# Substitutions in a nanobody against a bat LRAT domain

The target is an LRAT domain-containing protein from Vespertilionidae, possibly a single domain of it.

Target sequence: LAVFLQLREEPNPGDLIEILRFFYSHWALYVGDGYVIHLAPPGENSEAGTHTALGVVNRQLLVEVLGNCSYKVNNHLDHLYKPRPIGEMLRSGKEMIGKKMEYSILSRNCEHFVTDLRYGKAYSRQVRPSVG

Starting nanobody (both chains are numbered sequentially): QVQLVESGGGLVQAGGSLRLSCAASGRTFSIIVMGWFRQAPGKEREFVAAINLDTGKTYYADSVKGRFTISRDNAKNTVYLQMNSLKPEDTAVYYCAAIDVAYGRDGLKGFVYWGQGTQVTVSS

Folding the sequences together gives this model.
Amino acid sequence: LAVFLQLREEPNPGDLIEILRFFYSHWALYVGDGYVIHLAPPGENSEAGTHTALGVVNRQLLVEVLGNCSYKVNNHLDHLYKPRPIGEMLRSGKEMIGKKMEYSILSRNCEHFVTDLRYGKAYSRQVRPSVG
Amino acid sequence: QVQLVESGGGLVQAGGSLRLSCAASGRTFSIIVMGWFRQAPGKEREFVAAINLDTGKTYYADSVKGRFTISRDNAKNTVYLQMNSLKPEDTAVYYCAAIDVAYGRDGLKGFVYWGQGTQVTVSS
Repeated sequence: LAVFLQLREEPNPGDLIEILRFFYSHWALYVGDGYVIHLAPPGENSEAGTHTALGVVNRQLLVEVLGNCSYKVNNHLDHLYKPRPIGEMLRSGKEMIGKKMEYSILSRNCEHFVTDLRYGKAYSRQVRPSVG
Repeated sequence: QVQLVESGGGLVQAGGSLRLSCAASGRTFSIIVMGWFRQAPGKEREFVAAINLDTGKTYYADSVKGRFTISRDNAKNTVYLQMNSLKPEDTAVYYCAAIDVAYGRDGLKGFVYWGQGTQVTVSS
């Protein structure tokens, strides 16, 4: 699997990365040089031993976040929204590093975090969870 | 912090059907997958079925494909296992389980919440 990933083009900074876990997807923003910024679930950081509803925004190597999983570049909302300038995406992501945010899969916090970075808040108006 | 409560187990003749239910309660905001495992006496616990609560995608062990159907009712935080064409080999304690993405494990290791189990006995 990793051998075939080496044959793909490197993602561009600002690309949304869909990380394909066995039962679900995790999302990250590619920021260049093999790194991503993502809202990490509470169990992926050293503070996960606390009683937790909080994920942490983290900058990590994509290969570390992937583990044995595959990924794809998936800018799935480009047909609806204009991406922000790349400098704004990266600045916003950098400012968020280390911040703790409520994590909920049914409200798709990890996906919303990165789509907010790429498109701004316009995406969130299409996804309206009626209940948490 | 998350409780899973199974119901619907019992005694049934071979060829018969049962429907198991599992209701989740508590802090369910990071639960993305619910599923079923089973354990027969003297055997290792084995995966039966799972459903992604967001997408509806289902997963089945080979031994139950075509006979069991997992489904969900997100309004009730409940999943169901419809078990048809039951065989004596299906006799086991059936456990509801859930993946909490906050604990960061992939695959079957991601199931970190467990019910207390419900007995299913299939007589010949």

However believable they seem, all structures and binding effects here are computed, not measured.

## CDR3 and CDR1

Problem. Binder Ser30 (CDR1) grazes target Tyr103 and Ile105. In CDR3, Val101 rests against target Tyr24, Tyr103 and Ile105, while Asp106 contacts target Arg21 and hydrogen-bonds to the Phe22 backbone. What does p.Ser30Val + p.Val101Pro + p.Asp106Ala do?

Solution. The modelled interaction gets much stronger, and this mutant becomes the baseline. In a shifted pose, Val30 grazes target Ile105, Pro101 meets Tyr24 and Ile105, and Ala106 keeps Arg21. The backbones of binder Arg105 and Gly107 gain hydrogen bonds to target Tyr24 and Arg21, respectively. Proline may stiffen the loop, but no substitution can be credited individually.

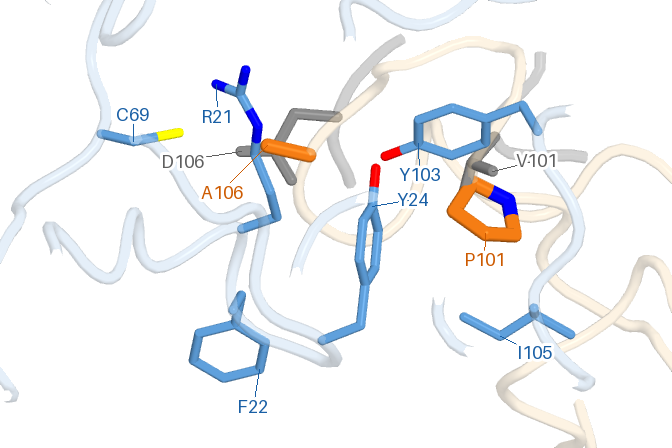
Substitutions p.Val101Pro and p.Asp106Ala near target Arg21, Phe22, Tyr24 and Ile105, with old side chains gray, new ones orange and target residues blue. These views use one predicted model apiece and draw its polar contacts as dashes; only those that persist from model to model count as bonds in the text.

Problem. Binder Arg105 (CDR3) bonds to target Tyr24 through its backbone. Does p.Arg105Gly matter?

Solution. The modelled interface deteriorates, so the baseline stands. The pose shifts but the bond survives, leaving the contacts uninformative. Glycine may make the loop too flexible.

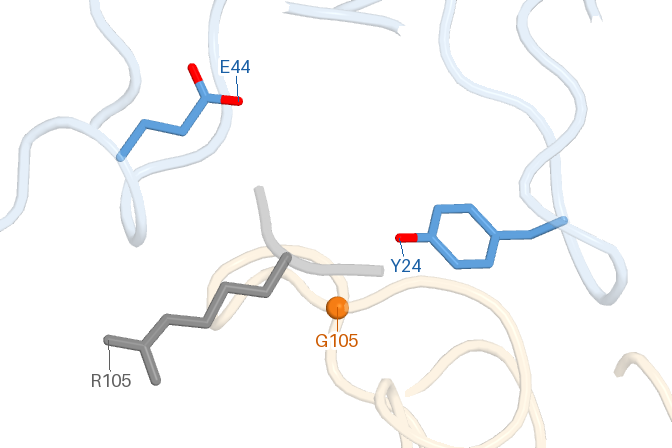
Substitution p.Arg105Gly with target Tyr24 and Glu44.

Problem. Binder Phe29 (CDR1) now lies against target Leu106. How does p.Phe29Met fare?

Solution. The calculation disfavors it, and Phe29 stays. Met29 makes a backbone hydrogen bond with target Ile105, but the pose moves: binder Tyr59 leaves target Phe22, Ile99 leaves Tyr24, and binder Arg105 nears the like-charged Arg21. These changes may outweigh the new bond.

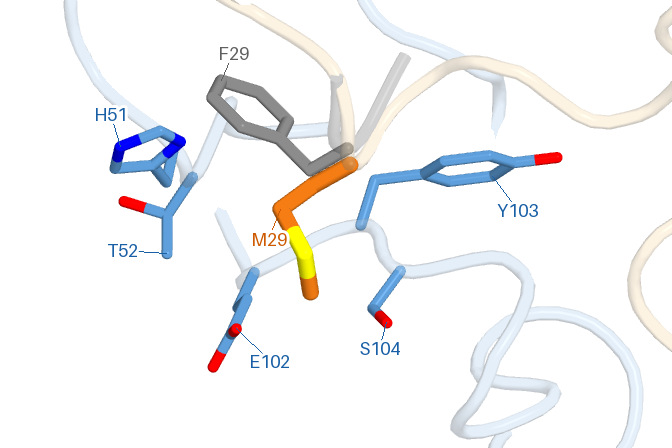
Substitution p.Phe29Met near target His51, Tyr103 and Ser104, with the old binder laid onto the new pose.

Problem. Binder Tyr59 (CDR2) contacts target Phe22 and Phe23 and hydrogen-bonds to the Phe22 backbone, while Arg105 bonds to target Tyr24. What follows from p.Tyr59Ile + p.Arg105Gly?

Solution. The modelled interaction gets much weaker, with no reliable pose, and the mutant is dropped. Gly105 alone costs less, so losing tyrosine's ring and hydroxyl probably adds to the damage in this setting.

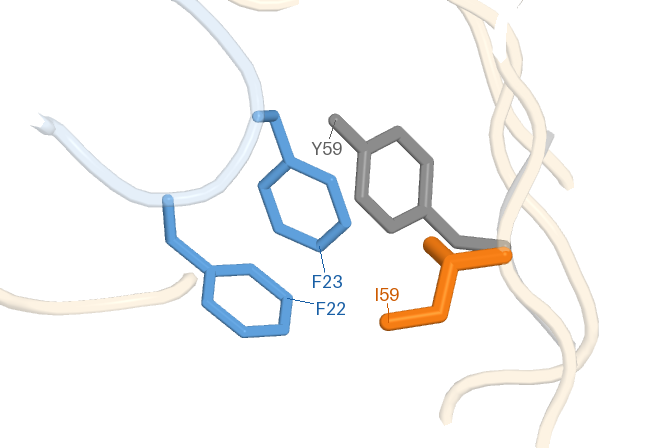
Substitution p.Tyr59Ile near target Phe22 and Phe23, with the mutant laid onto the earlier pose.

Problem. Binder Pro101 sits against target Tyr24 and Ile105. What is the effect of p.Pro101Met?

Solution. It is strongly disfavored by the calculation, which cannot place the binder with confidence. Pro101 stays. Methionine is also hydrophobic, so this position likely needs compactness or backbone restraint too.

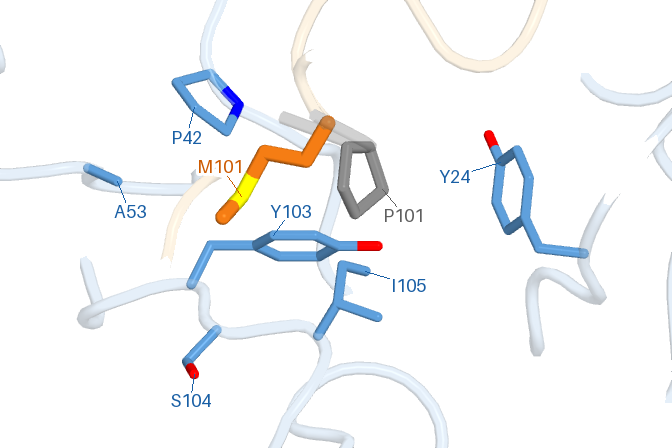
Substitution p.Pro101Met near target Tyr24, Tyr103 and Ile105.

Problem. With binder Phe29 against target Leu106 and Arg105 bonded to target Tyr24, how does p.Phe29Met + p.Arg105Gly compare?

Solution. The modelled interface deteriorates, as with each substitution alone, and neither is kept. In a shifted pose, Met29 contacts target Ala53 and Glu102, while Gly105 only brushes Arg21 and Cys69. Binder Tyr59 and Ile99 again lose target Phe22 and Tyr24, a plausible cost.

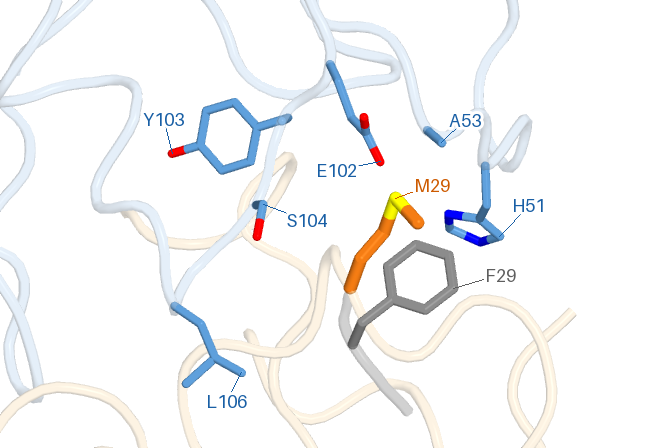
Substitution p.Phe29Met near target Ala53, Glu102 and Leu106.

## Around target Phe23 and Pro42

Problem. Binder Tyr59 holds target Phe22 and Phe23. In CDR3, binder Tyr103 touches target Ala48, and Leu108 touches Phe23. What comes of p.Tyr59Leu + p.Tyr103Val + p.Leu108Gln?

Solution. The modelled interaction weakens sharply, no dependable pose emerges, and the baseline stands. Removing aromatic rings and placing a polar amide beside Phe23 could each erode hydrophobic packing.

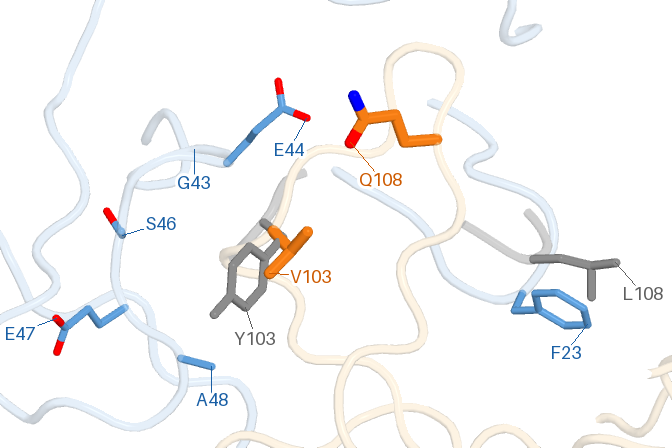
Substitutions p.Tyr103Val and p.Leu108Gln near target Phe23 and Ala48, with the mutant laid onto the earlier pose.

Problem. Binder Ala102 (CDR3) touches target Pro42 and shares a backbone hydrogen bond with Gly43. Binder Tyr103 meets target Ala48, and Arg105 bonds to Tyr24. How does p.Ala102Val + p.Tyr103Trp + p.Arg105Asp fare?

Solution. The calculation heavily disfavors it and finds no trustworthy pose, so it is discarded. Extra bulk may crowd the target loop, or aspartate may be repelled by target Glu44; the effects cannot be separated.

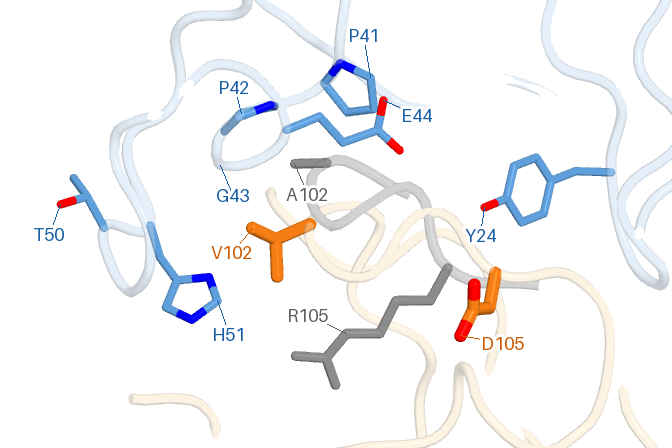
Substitutions p.Ala102Val and p.Arg105Asp near target Tyr24, Pro42, Gly43 and Glu44.

Problem. In CDR3, Ile99 contacts target Phe23 and Tyr24, Ala102 meets Pro42 and Gly43, and Gly107 bonds backbone to backbone with Arg21. What does p.Ile99Phe + p.Ala102Ile + p.Gly107Tyr do?

Solution. The modelled interface deteriorates badly, leaving the pose uncertain and the baseline unchanged. Every substitution adds bulk, which may prevent the close approach that backbone hydrogen bonds need.

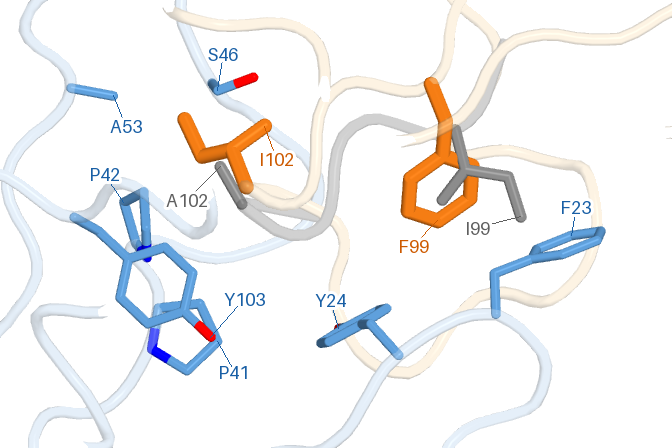
Substitutions p.Ala102Ile and p.Ile99Phe near target Phe23, Tyr24 and Pro42.

## CDR1 and the neighboring loops

Problem. In CDR1, Phe29 touches target Leu106, and Ile32 lies against Tyr24 and Ile105. What is predicted for p.Phe29Met + p.Ile32Pro?

Solution. The modelled interface improves, making this the baseline. Pro32 keeps isoleucine's partners, and Met29 contacts target Ala53 and bonds to the Ile105 backbone. As the pose shifts, binder Arg27 gains a hydrogen bond to the target Thr52 backbone and Val30 gains Ala53 and Tyr103, although Tyr59 loses Phe22 and Ile99 loses Phe23. Met29 alone is disfavored, so Pro32 makes the difference in this pairing, perhaps by shaping CDR1.

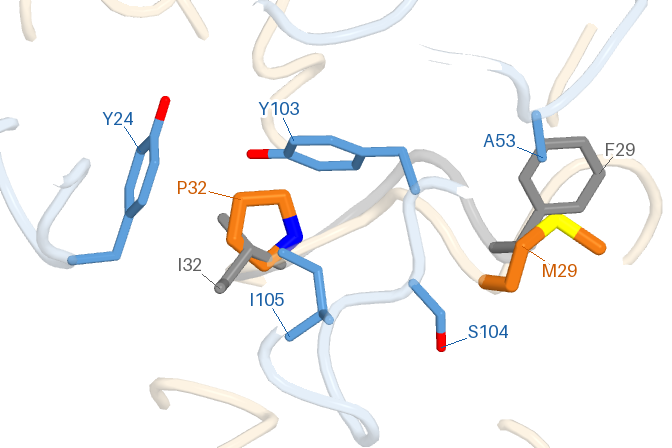
Substitutions p.Phe29Met and p.Ile32Pro near target Tyr24, Ala53 and Ile105, with the old binder laid onto the new pose.

Problem. Binder Tyr59 and Phe111 (CDR3) both contact target Phe23, and Gly104 (CDR3) skims target Arg21, Tyr24 and Cys69. What happens with p.Tyr59Asp + p.Gly104Ala + p.Phe111Tyr?

Solution. The modelled interaction becomes far weaker, without a credible pose, and the mutant is set aside. A carboxylate and a hydroxyl may be costly to bury near Phe23, and position 104 may lack room for a methyl.

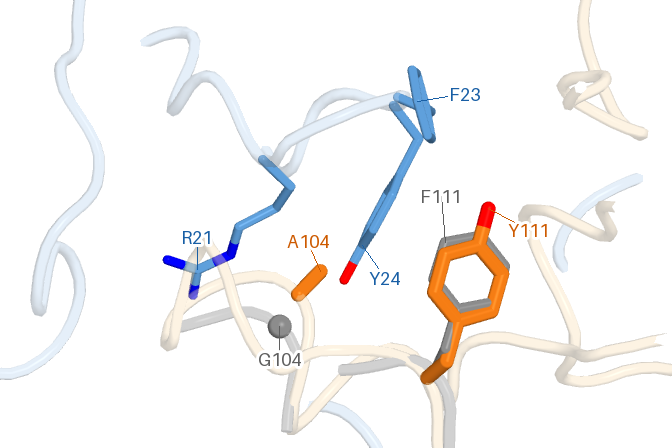
Substitutions p.Gly104Ala and p.Phe111Tyr near target Arg21, Phe23 and Tyr24, with the mutant laid onto the earlier pose.

Problem. Binder Arg27 (CDR1) hydrogen-bonds to the backbones of target Thr50 and Thr52, Pro32 touches Tyr24 and Ile105, and Asn52 (CDR2) bonds to the Phe23 backbone. How does p.Arg27Tyr + p.Pro32Ile + p.Asn52Gly compare?

Solution. It is strongly disfavored by the calculation, with no settled pose, so the baseline holds. It removes hydrogen-bonding side chains and undoes the helpful proline, any of which could contribute.

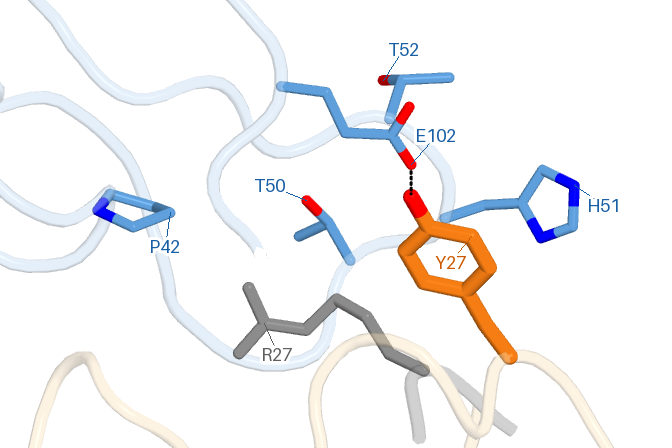
Substitution p.Arg27Tyr near target Thr50, His51 and Thr52.

Problem. Binder Arg27 reaches target Thr50 and Thr52, and Pro101 now rests on target Pro41. What does p.Arg27Asn + p.Pro101Ile bring?

Solution. The modelled interface deteriorates greatly, and both are rejected. Ile101 touches target Tyr24, Pro41, Tyr103 and Ile105, but Asn27 only grazes Ala53, and binder Met29 and Val30 lose contacts. Asparagine is probably too short to replace arginine, and broader packing at 101 does not compensate.

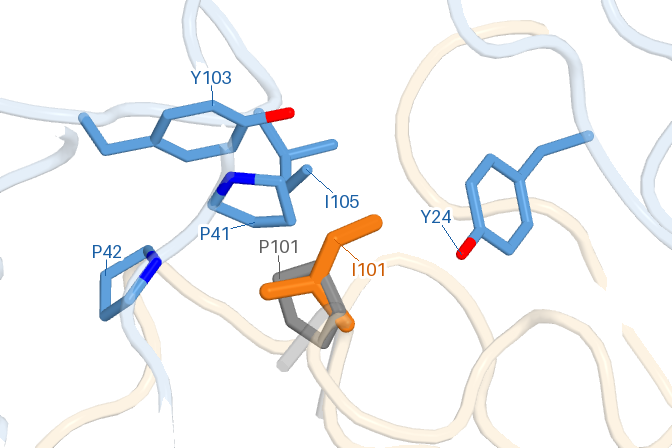
Substitution p.Pro101Ile near target Tyr24, Pro41, Tyr103 and Ile105.

Problem. Binder Met29 meets target Ala53 and the Ile105 backbone, while Leu53 (CDR2) brushes target Leu106. What is the result of p.Met29Leu + p.Leu53Met?

Solution. The modelled interaction gets weaker, so the baseline remains. Met53 still only brushes target Leu106. Leu29 keeps the backbone bond, but it and Val30 lose target Ala53, and Arg27 loses its Thr52 bond. Branched leucine may fit this CDR1 arrangement less well.

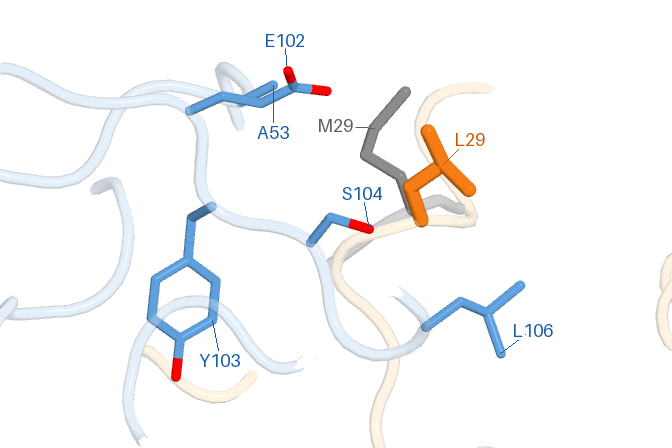
Substitution p.Met29Leu near target Ala53, Tyr103 and Leu106.

## CDR2 and CDR3 around target Arg21 to Tyr24

Problem. Binder Tyr59 now contacts just target Phe23. What does p.Tyr59Ile do on this baseline?

Solution. The calculation favors it, and it is carried forward. Ile59 keeps target Phe23, which gains binder Asn52 and Lys57 as neighbors while losing Phe47, Ala50 and Phe111. Framework Phe47 moves to target Phe22. Unlike in the earlier mutant with Gly105, tyrosine has no Phe22 hydrogen bond to lose, so a smaller hydrophobe may let Phe23 settle against CDR2.

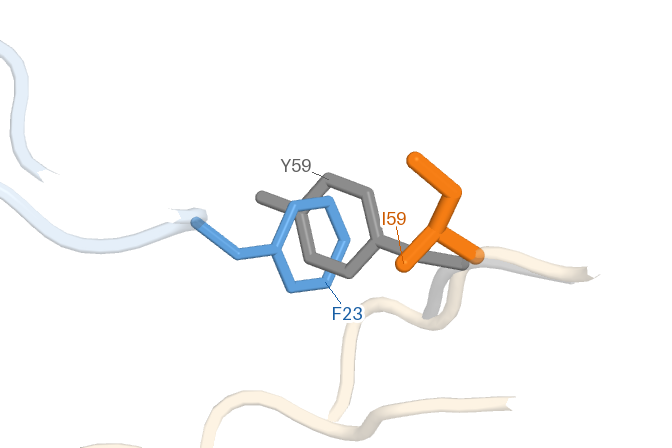
Substitution p.Tyr59Ile beside target Phe23.

Problem. Binder Leu53 skims target Leu106, and Ile59 touches Phe23. Binder Arg105 now lies along target Arg21, Val65 and Gly67, hydrogen-bonding to the Glu64 and Asn68 backbones. How does p.Leu53Tyr + p.Ile59Tyr + p.Arg105Val fare?

Solution. The modelled interface deteriorates severely, and the baseline is retained. Tyr53 stays peripheral, Tyr59 comes with the earlier packing around target Phe23, and Val105 merely grazes Arg21 and Cys69. Losing arginine's reach probably compounds the cost of reverting position 59.

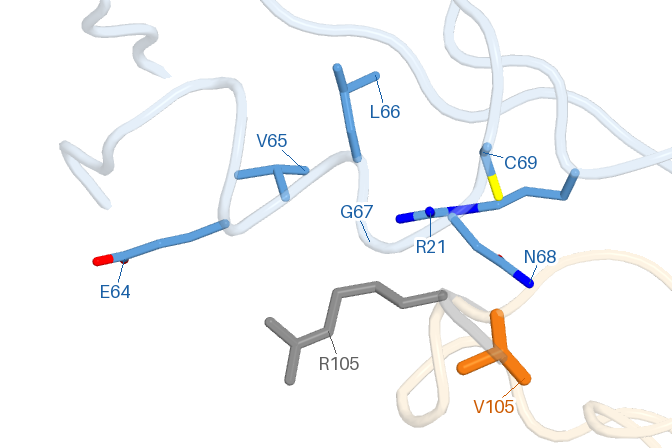
Substitution p.Arg105Val near target Arg21, Glu64, Val65, Gly67 and Asn68.

Problem. Binder Asn52 touches target Phe23 and bonds to its backbone, Gly104 skims Arg21, Tyr24 and Cys69, and Leu108 contacts Phe22. What follows from p.Asn52Phe + p.Gly104Arg + p.Leu108Val?

Solution. The modelled interaction gets much weaker, the pose is unresolved, and nothing is kept. Phenylalanine cannot make asparagine's hydrogen bond, arginine adds bulk and like charge near target Arg21, and valine has less reach. Any might be responsible.

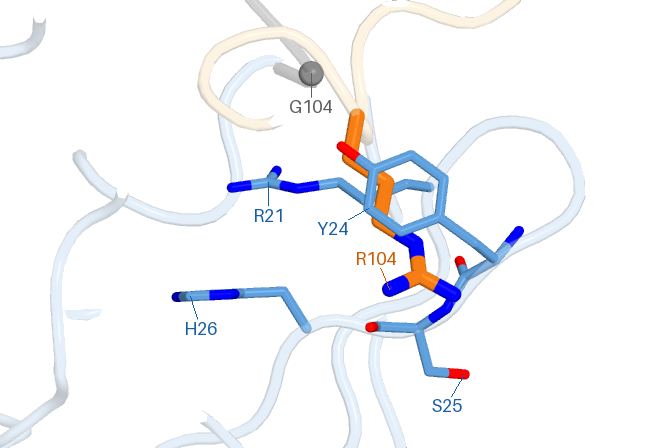
Substitution p.Gly104Arg near target Arg21 and Tyr24, with the mutant laid onto the earlier pose.

Problem. Binder Pro32 sits against target Tyr24 and Ile105, and Ala50 (CDR2) lightly touches Phe22 and Phe23. What is the effect of p.Pro32His + p.Ala50Gln?

Solution. The calculation strongly disfavors the pair and gives no reliable pose, so the baseline stands. Larger, polar side chains probably suit these hydrophobic surroundings poorly.

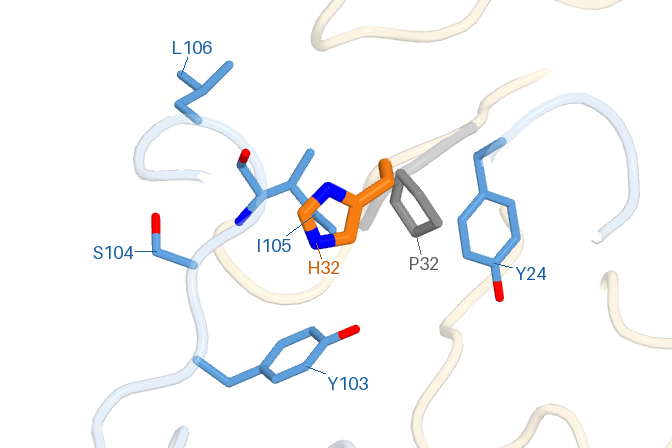
Substitution p.Pro32His near target Tyr24 and Ile105, with the mutant laid onto the earlier pose.

## What the target wants

The best design carries p.Phe29Met + p.Ser30Val + p.Ile32Pro + p.Tyr59Ile + p.Val101Pro + p.Asp106Ala. Its modelled interaction is much stronger than that of the start, and its interface is confidently predicted.

Final sequence: QVQLVESGGGLVQAGGSLRLSCAASGRTMVIPVMGWFRQAPGKEREFVAAINLDTGKTIYADSVKGRFTISRDNAKNTVYLQMNSLKPEDTAVYYCAAIDPAYGRAGLKGFVYWGQGTQVTVSS

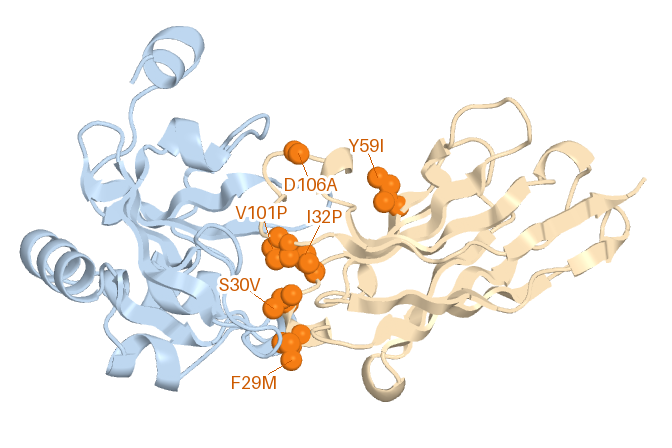
The final complex, with the target pale blue, the binder pale orange and side chains that differ from the start as orange spheres.

The predictions favor a largely hydrophobic cradle for target Phe22, Phe23 and Tyr24. Binder Phe47, Ile99, Leu108 and Phe111 surround Phe22, while Val33, Asn52, Lys57 and Ile59 meet Phe23. Compact prolines suit binder positions 32, against target Tyr24 and Ile105, and 101, against target Pro41 and Tyr103. Binder Met29 and Val30 cover target Ala53. The preferences for Met29 and Ile59 appear only with Pro32 present.

Around this core, the predictions favor keeping the binder's polar anchors: long arginines at 27 and 105 for the target backbone at Thr50, Thr52 and Glu64, and Asn52 for the Phe23 backbone. Binder Asp54 forms a salt bridge with target Arg108, though it is never varied.

The calculations argue against replacing those prolines or arginines, enlarging binder Ala50, Ala102, Gly104 or Gly107, and making the hydrophobic contacts around target Phe22 and Phe23 polar. Most of these warnings come from combined substitutions, so they are less certain for any single position.